User: I'd like to learn what makes a nanobody better against one target, an Hpt domain-containing protein from Limnobacter. Here are the sequences, numbered sequentially along each chain.
Target: MLYDPTEALTRIDNDLELLKMLIGVYLNERETYAHRLTKAYSAADWVELGNAAHNVKGASATIGLEMVREIAETLEKTCRTAPNVPSDKDIQSFQFLYEKLMDRLKQCESAMNQWLSGH
Starting nanobody: EVQLQASGGGLVQPGGSLRLSCAASGIDVSSNIMSWYRQAPGKQREVVATIAPNGSVSYQDSVEGRFTISRDMAKNTVYLQMNSLKPEDTAVYFCNALDADGGFGRYWGQGTQVTVSS

A model of the two together, with the target as the first chain:
Amino acid sequence: MLYDPTEALTRIDNDLELLKMLIGVYLNERETYAHRLTKAYSAADWVELGNAAHNVKGASATIGLEMVREIAETLEKTCRTAPNVPSDKDIQSFQFLYEKLMDRLKQCESAMNQWLSGH
Amino acid sequence: EVQLQASGGGLVQPGGSLRLSCAASGIDVSSNIMSWYRQAPGKQREVVATIAPNGSVSYQDSVEGRFTISRDMAKNTVYLQMNSLKPEDTAVYFCNALDADGGFGRYWGQGTQVTVSS
């Protein structure tokens, strides 16, 4: 999975040093993102799971981390469009997307560190 | 309309301190990535400190340990406490906001002059 922040850099006037600071902040907070997601999922708190996914979506979008942003957006939307009492099929979708998002959060560290080492 | 009003600059001797303020309206400092930039004569503008919505901070190497970025969410204001000031810190300082929700809004304040000379 490749990290390419070219579009994110364009949005911040190619301010490379700001992007490096923001990547550092993201890497330091990655475990916090994961813990919030896990807490919501384990409690079957689907509203909070959607809120946690929204937070990850925003943070990921800012640094152009598409591999995480796209899954976080899908989980957010899935949680928010589900009925107040979700079906078994809805819950299976939450689980699949939650697990995929957690996996992408693990994978993104090496991709971002590789990008940092080359810049 | 988004407005960022930076203030608190001035003339100070080396080793001195200043506190810059950036009062925001039209945005919430807790929902934006807030940064301080500086631009010295003849140089490009550079980021010196940033604070993310979750409160995490980052600093340019040359100011780390001397500068502290903070915010007061009740006043919707961001601060830069500058200690142990050096002549090299002489610059116009700017406040910047970046939309943290991927909305791509980026906003600049007017600069405030900081001059460090003996």
């Amino acid at each position: 999975m490749l990290y390419d922040p070219t579009e994110a850099l364009t949005r911040i006037d190619n301010d490379l040093e700001l992007l490096k600071m923001l990547i550092g902040v993201y890497l330091n907070e990655r475990e916090t993102y994961a813990h919030r997601l896990t807490k919501a999922y384990s409690a079957a708190d689907w509203v909070e799971l959607g809120n946690a996914a929204h937070n990850v979506k925003g943070a990921s979008a800012t640094i152009g981390l598409e591999m995480v942003r796209e899954i976080a957006e899908t989980l957010e939307k899935t949680c928010r469009t589900a009925p107040n009492v979700p079906s078994d099929k809805d819950i299976q979708s939450f689980q699949f997307l939650y697990e995929k998002l957690m996996d992408r959060l693990k994978q993104c560290e090496s991709a971002m560190n590789q990008w940092l080492s080359g810049h | 309309e988004v407005q960022l009003q930076a203030s608190g600059g001035g003339l100070v001797q080396p080793g001195g301190s200043l506190r810059l303020s950036c009062a925001a309206s039209g945005i919430d400092v807790s929902s934006n990535i807030m940064s301080w930039y500086r631009q010295a004569p003849g140089k490009q503008r550079e980021v010196v400190a940033t604070i993310a919505p979750n409160g995490s901070v980052s600093y340019q190497d040359s100011v780390e340990g001397r500068f502290t970025i903070s915010r007061d969410m009740a006043k919707n204001t961001v601060y830069l406490q500058m200690n142990s000031l050096k002549p090299e810190d002489t610059a116009v300082y700017f406040c910047n906001a970046l939309d943290a929700d991927g909305g791509f809004g980026r906003y600049w304040g007017q600069g405030t002059q900081v001059t460090v000379s003996s």
How does the starting design sit?

Reply: It sits on a helical face of the target with a charged loop at its edge. Everything here, poses and binding outcomes alike, is predicted by computer; nothing has been measured. In CDR1, the binder's I33 rests on the target's L22. In CDR2, T50 and S58 touch M21, while N54 and S56 hydrogen-bond to E29, and S56 also meets V25. In CDR3, L98 covers I12, F104 lies on R11, and the backbone of A100 hydrogen-bonds to T62. R106 does the most: it forms salt bridges with D13 and D15, and its side chain hydrogen-bonds to the backbone of I12. From the framework, V47 covers E17, L18 and M21, and Y37 hydrogen-bonds to D15.

User: Take S35G+S56N+A100I first. What happens?

Reply: S35 only grazes the target's L18, S56 bonds to E29 and touches V25, and A100 offers T62 its backbone hydrogen bond. Predicted affinity decreases sharply, so the starting design remains the best design so far. N56 keeps its bond to E29 but leaves V25, G35 has no lasting contact, and I100 loses the bond to T62. Bulky, nonpolar isoleucine may suit position 100 poorly, but the three mutations are not separated here.

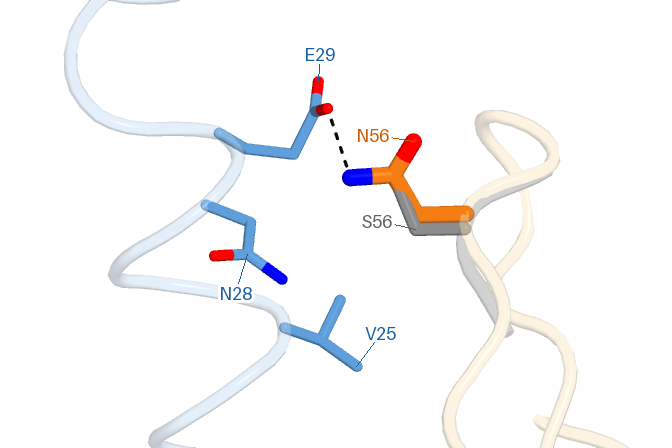
S56N beside target residues V25, N28 and E29, with the old side chain in gray, the new one in orange and the target in blue. In every panel, a dashed line is a polar contact in that particular model; the text counts only contacts that most of the models share.

User: What if S56N comes with T50P instead?

Reply: T50 touches the target's M21, and S56 is the same serine as before. This variant is predicted to be harmless, roughly level with the best design so far, which stays unchanged. P50 reaches L18, M21 and L22, and N56 still bonds to E29, but A100's backbone bond to T62 disappears. Gains and losses may simply offset. Since S56N is tolerated here, it is unlikely to explain the previous large drop by itself.

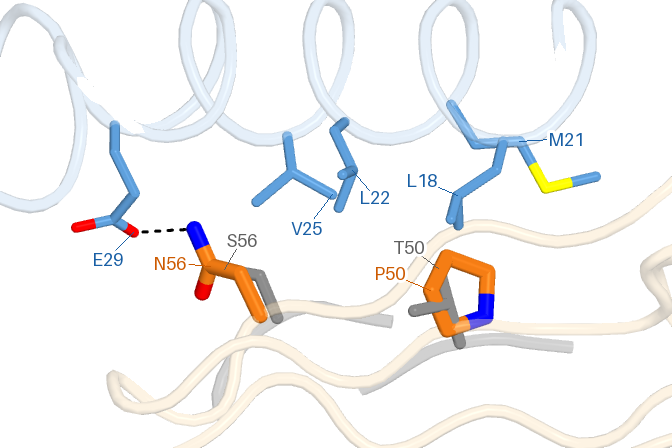
T50P and S56N near target residues L18, M21, L22, V25 and E29.

User: And Y59N+F104L?

Reply: Y59 makes only slight contact with the target's M21, whereas F104 lies against R11. Computed binding goes down, and neither mutation is kept. N59 touches M21 as lightly as the tyrosine did, but L104 has no lasting contact with the target. The likely loss is the aromatic ring beside the positively charged R11, which leucine cannot replace.

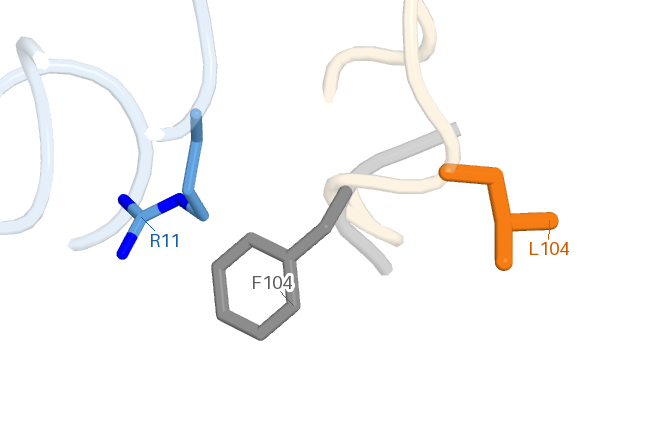
F104L beside target residue R11.

User: Next, T50Y+L98V. One side chain grows and the other shrinks.

Reply: T50 touches the target's M21, and L98 covers I12. The pair is expected to reduce affinity greatly, so the best design so far stands. The model doesn't place this variant reliably enough to read its new contacts. Tyrosine may be too large for position 50, and valine offers less nonpolar surface than leucine, but the contacts can't tell us which matters more.

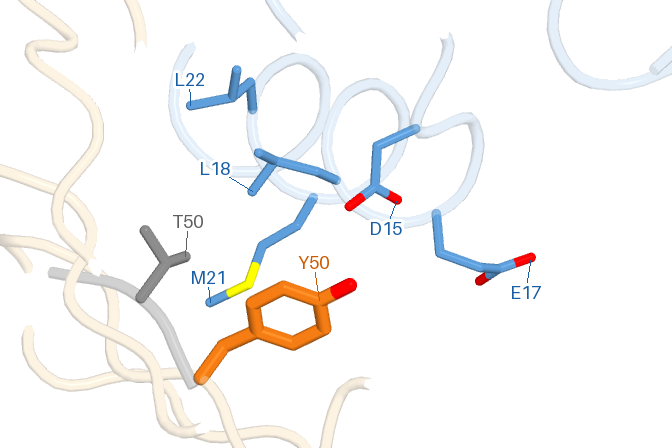
T50Y near target residues D15, E17, L18, M21 and L22.

User: How about S56E+R106Q?

Reply: S56 bonds to the target's E29, and R106 pairs with D13 and D15 while also holding I12. This variant is a much poorer predicted binder and is set aside. Its interface isn't placed with confidence, so the reason rests on charge: E56 would bring a negative charge towards E29, and neutral Q106 cannot form salt bridges with the two aspartates.

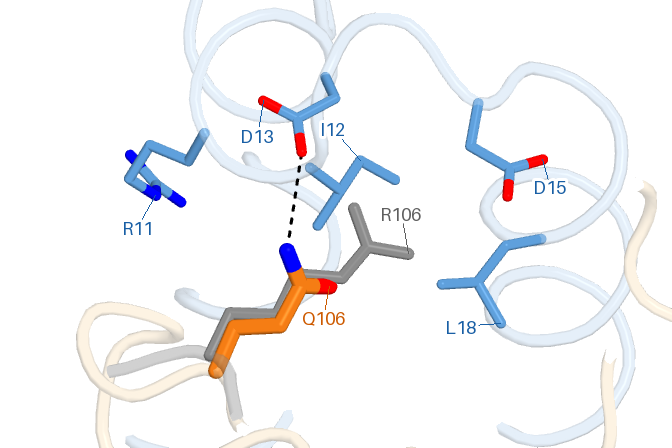
R106Q near target residues R11, I12, D13, D15 and L18.

User: Then S56T+S58I, which adds bulk to CDR2?

Reply: S56 touches the target's V25 and bonds to E29, while S58 touches M21. Computed binding goes down, and the best design so far is still the starting one. T56 keeps both of the serine's contacts, and I58 spreads over M21, G24 and V25. Elsewhere, V47 loses L18, T50 loses M21 and A100 loses its bond to T62. The larger I58 may shift its neighbours, so extra contact at one position need not help overall.

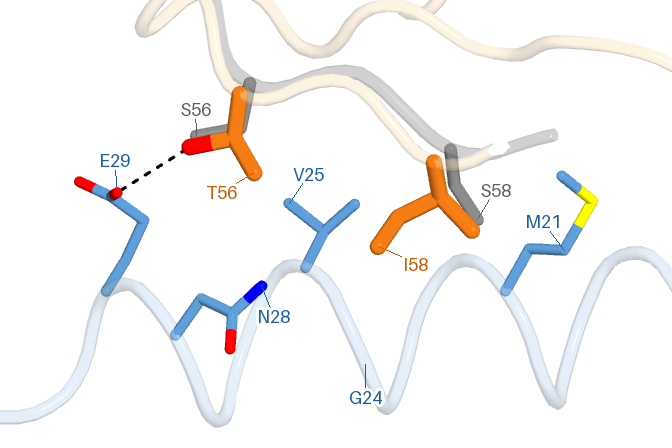
S56T and S58I near target residues M21, G24, V25, N28 and E29.

User: What does S35A+N54Y+S58D do?

Reply: S35 grazes the target's L18, N54 hydrogen-bonds to E29, and S58 touches M21. The combination is predicted to be very harmful, and none of it is carried forward. The new contacts can't be read with confidence. Y54 is far bulkier than asparagine, and D58 places a charge where serine met a nonpolar methionine; either could contribute, but nothing here isolates them.

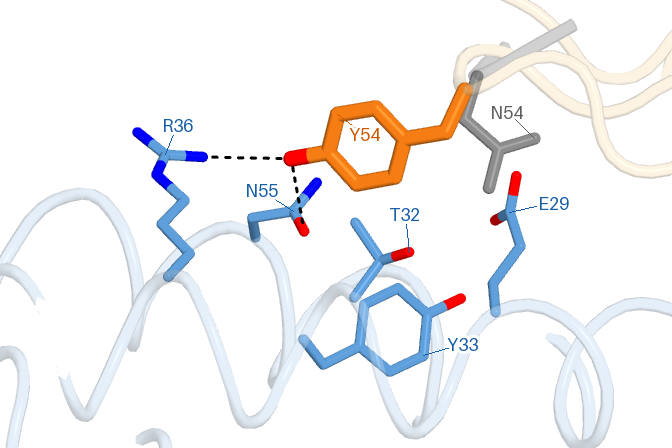
N54Y near target residues E29, T32, Y33, R36 and N55.

User: Now S56A+F104W, which trims one side chain and enlarges another.

Reply: S56 bonds to the target's E29 and touches V25; F104 lies on R11. Predicted affinity is essentially unchanged, and the best design so far stays in place. A56 still touches E29 but cannot hydrogen-bond through its side chain. W104 keeps R11 and adds A61 and T62, while A100's backbone bond to T62 is lost. The broader aromatic surface may compensate for the missing polar contacts.

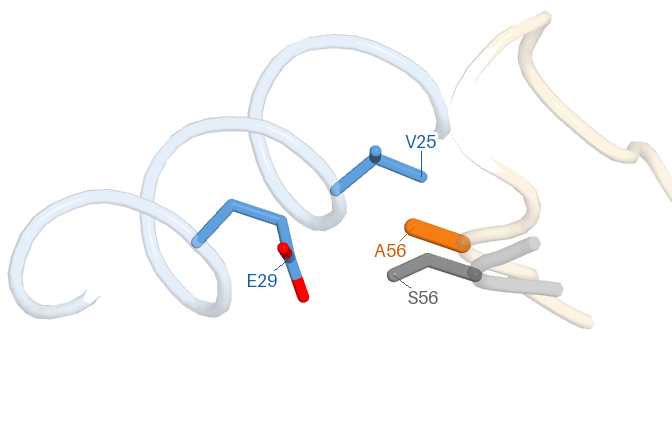
S56A near target residues V25 and E29.

User: Try P53Q+N54S.

Reply: P53 has no lasting contact with the target, while N54 hydrogen-bonds to E29 and rests against it. This variant is a better predicted binder, so both mutations are carried forward. S54 keeps the bond to E29 with a smaller side chain, and Q53 still touches nothing steadily. F104 now reaches T62, although A100's backbone bond there is gone. A compact polar residue seems to suit position 54, but the contacts don't show how the gain divides between the two mutations.

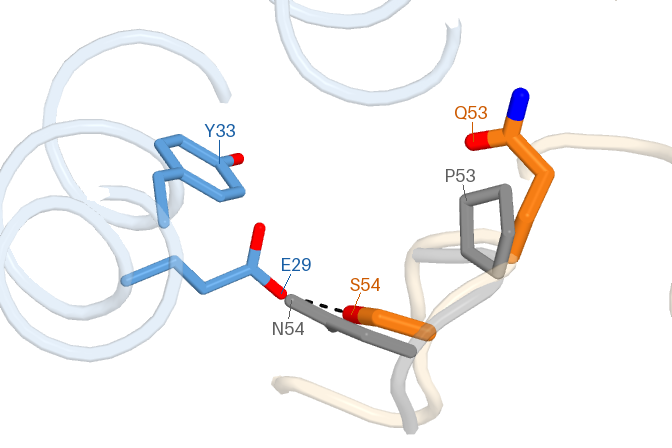
P53Q and N54S near target residues E29 and Y33.

User: From that new best, S54T+R106H?

Reply: S54 bonds to the target's E29, and R106 holds I12, D13 and D15. Computed binding goes down steeply, so S54 and R106 stay. T54 keeps the bond to E29 and gains some contact, but H106 only grazes I12 and L18, and F104 leaves T62. The lost salt bridges are the likeliest cause, since histidine is a weaker, shorter stand-in for arginine's positive charge.

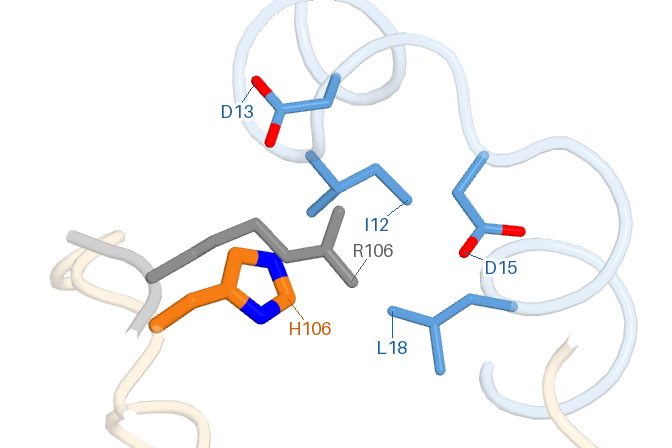
R106H near target residues I12, D13, D15 and L18.

User: And S56I+A100L+R106V, all nonpolar?

Reply: S56 bonds to the target's E29, A100 touches T62, and R106 carries the salt bridges to D13 and D15. The trio is expected to reduce affinity greatly, and the best design so far is unchanged. The model gives no dependable placement for the new side chains. Still, I56 cannot hydrogen-bond to E29 through its side chain, and V106 has no charge to offer the aspartates.

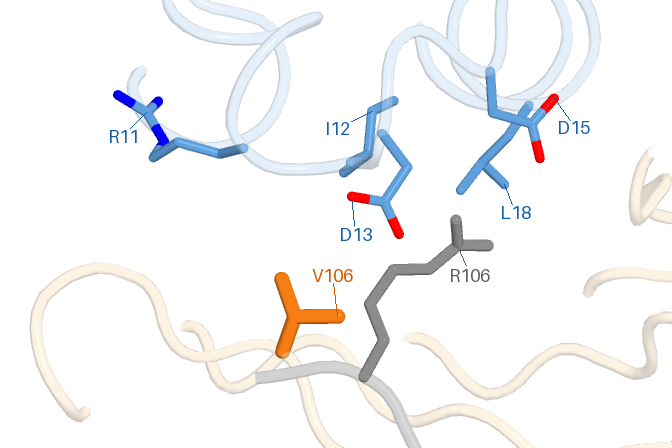
R106V near target residues R11, I12, D13, D15 and L18.

User: What about V57T+S58G+F104Y?

Reply: V57 grazes the target's V25, S58 touches M21, and F104 lies across R11, A61 and T62. Predicted affinity increases, and all three mutations join the best design so far. T57 touches V25 as lightly as before, G58 has only slight contact with M21 and V25, and Y104 keeps R11 and T62 but not A61. Contact counts alone don't explain the gain. Tyrosine does retain the aromatic ring while adding a polar group, which may help.

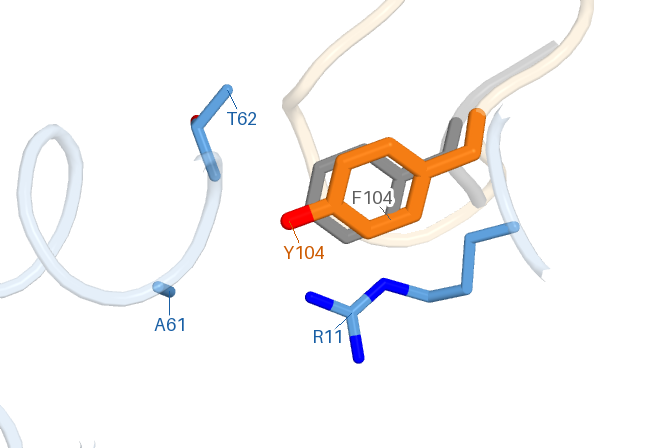
F104Y near target residues R11, A61 and T62.

User: Now A52V+A100T.

Reply: A52 grazes the target's V25, and A100 lightly touches T62. The pair is predicted to be helpful and is carried forward. V52 now makes firm contact with V25, T100 stays light on T62, and R106 gains contact with I12 and D15. The extra nonpolar surface at position 52 is a plausible reason, though the mutations were made together.

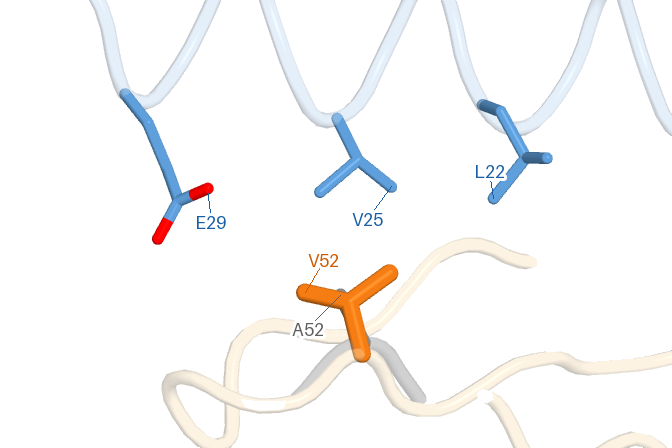
A52V near target residues L22, V25 and E29.

User: Y59F+L98I+Y104D?

Reply: Y59 grazes the target's M21, L98 covers I12, and Y104 contacts R11 and T62. This is a poorer predicted binder, so the best design so far keeps all three original residues. F59 changes little, I98 now touches I12 and L18 only lightly, and D104 has no lasting contact. Aspartate's charge is opposite to R11's, yet that doesn't make up for the missing aromatic surface.

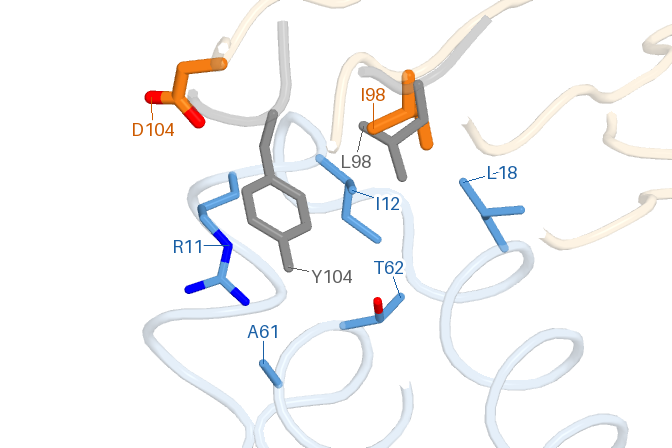
L98I and Y104D near target residues R11, I12, L18, A61 and T62.

User: Then V52I+S54G+R106S?

Reply: V52 touches the target's V25, S54 bonds to E29, and R106 grips I12, D13 and D15. Computed binding falls a long way, and nothing is carried forward. I52 still meets V25, and I33 gains T62, but G54 and S106 have no lasting contacts. Losing the arginine's charge and the serine's hydrogen bond together probably outweighs what remains.

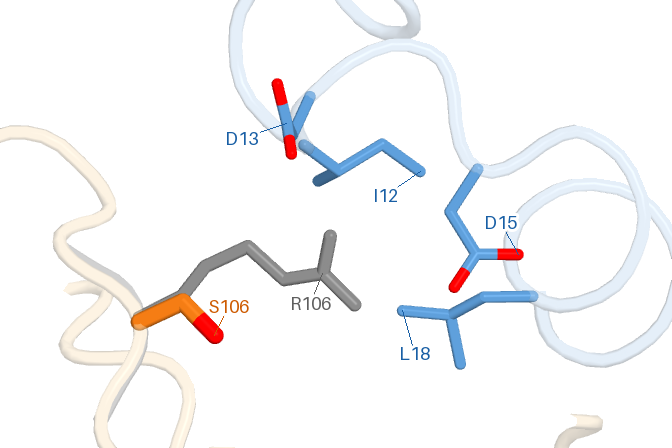
R106S near target residues I12, D13, D15 and L18.

User: How does S54K+G58Y+Y59M fare?

Reply: S54 bonds to the target's E29, while G58 and Y59 make only slight contacts around M21 and V25. It is predicted to be strongly harmful, and the best design so far stands. Y58 gains M21, G24 and V25, and M59 still grazes M21. K54, however, loses the bond to E29 and sits near R36, where two positive charges would repel. That may cost more than the tyrosine's contacts return.

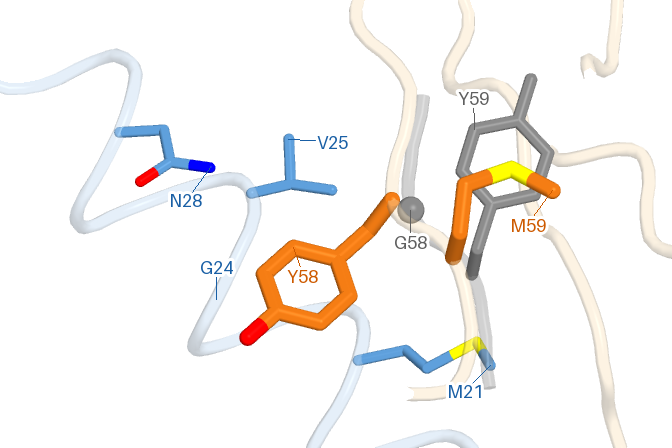
G58Y and Y59M near target residues M21, G24, V25 and N28.

User: And S56D+G58E+Y104F?

Reply: S56 bonds to the target's E29, G58 is lightly placed by M21 and V25, and Y104 touches R11 and T62. Predicted affinity decreases, so these mutations are dropped. F104 keeps both of the tyrosine's contacts, and E58 gains M21, G24, V25 and a hydrogen bond to N28. D56, though, puts a negative charge close to E29, a likely source of repulsion.

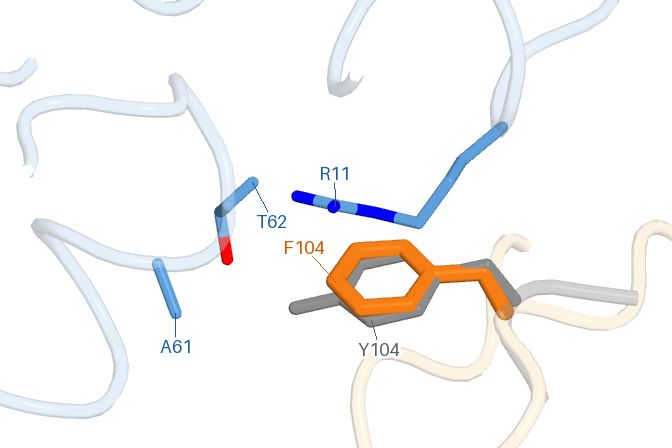
Y104F near target residues R11, A61 and T62.

User: Finally, I33E+T50S?

Reply: I33 rests on the target's L22, and T50 touches M21. Computed binding goes down, and neither mutation is kept. Both new residues hold their old contacts, but Y104 loses T62 and R106 loses D15. A charged glutamate is a poor match for nonpolar L22, which may explain the drop.

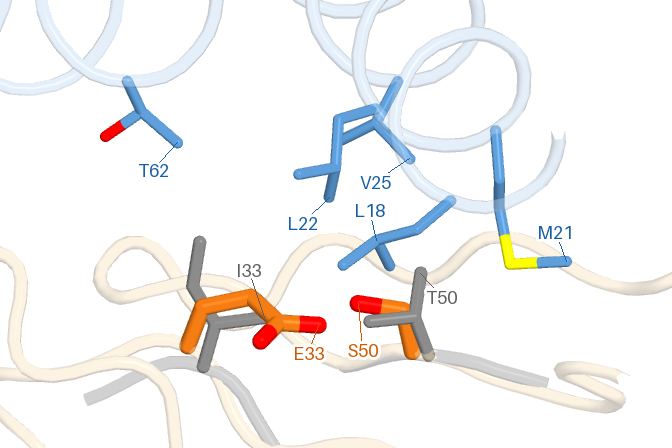
I33E and T50S near target residues L18, M21, L22, V25 and T62.

User: So which design ends up on top?

Reply: The overall best is the one carrying P53Q+N54S, V57T+S58G+F104Y and A52V+A100T. It is a far better predicted binder than the starting design.
Final nanobody: EVQLQASGGGLVQPGGSLRLSCAASGIDVSSNIMSWYRQAPGKQREVVATIVQSGSTGYQDSVEGRFTISRDMAKNTVYLQMNSLKPEDTAVYFCNALDTDGGYGRYWGQGTQVTVSS

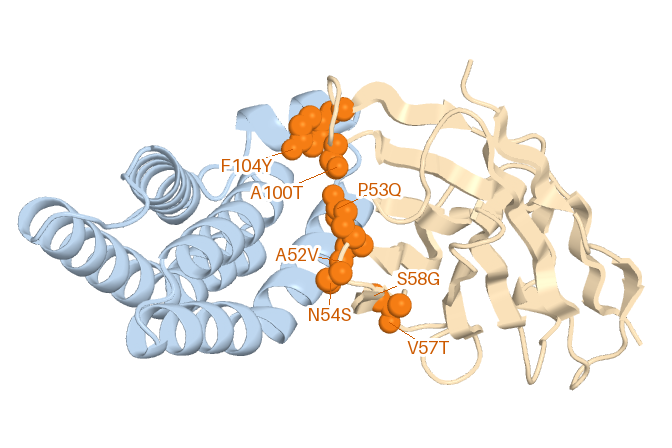
The whole final complex, with the target in pale blue, the binder in pale orange and the side chains that differ from the start as orange spheres.

User: What does this target want from a binder?

Reply: The predictions favor arginine at binder position 106, facing the target's D13, D15 and I12. Every variant that replaced it fell far behind, though always with other mutations present. Position 104 favors an aromatic side chain beside R11 and T62: tyrosine is in the best design and tryptophan was tolerated, while leucine and aspartate lost contact in poorer variants.

Near E29, position 54 favors a small, uncharged polar residue, with serine doing best; tyrosine, lysine and glycine all appeared in much poorer variants. Position 56 is more forgiving, since asparagine and alanine each appeared in a variant that held level, but acids there risk repulsion from E29.

On the nonpolar side, keep I33 against L22, L98 against I12 and V52 against V25. Position 58 favors glycine over larger or charged residues, even those that touch more of the target. Above all, avoid trading R106's charge or the aromatic ring at 104 for extra contacts elsewhere. Because mutations were made in groups, the individual lessons remain tentative.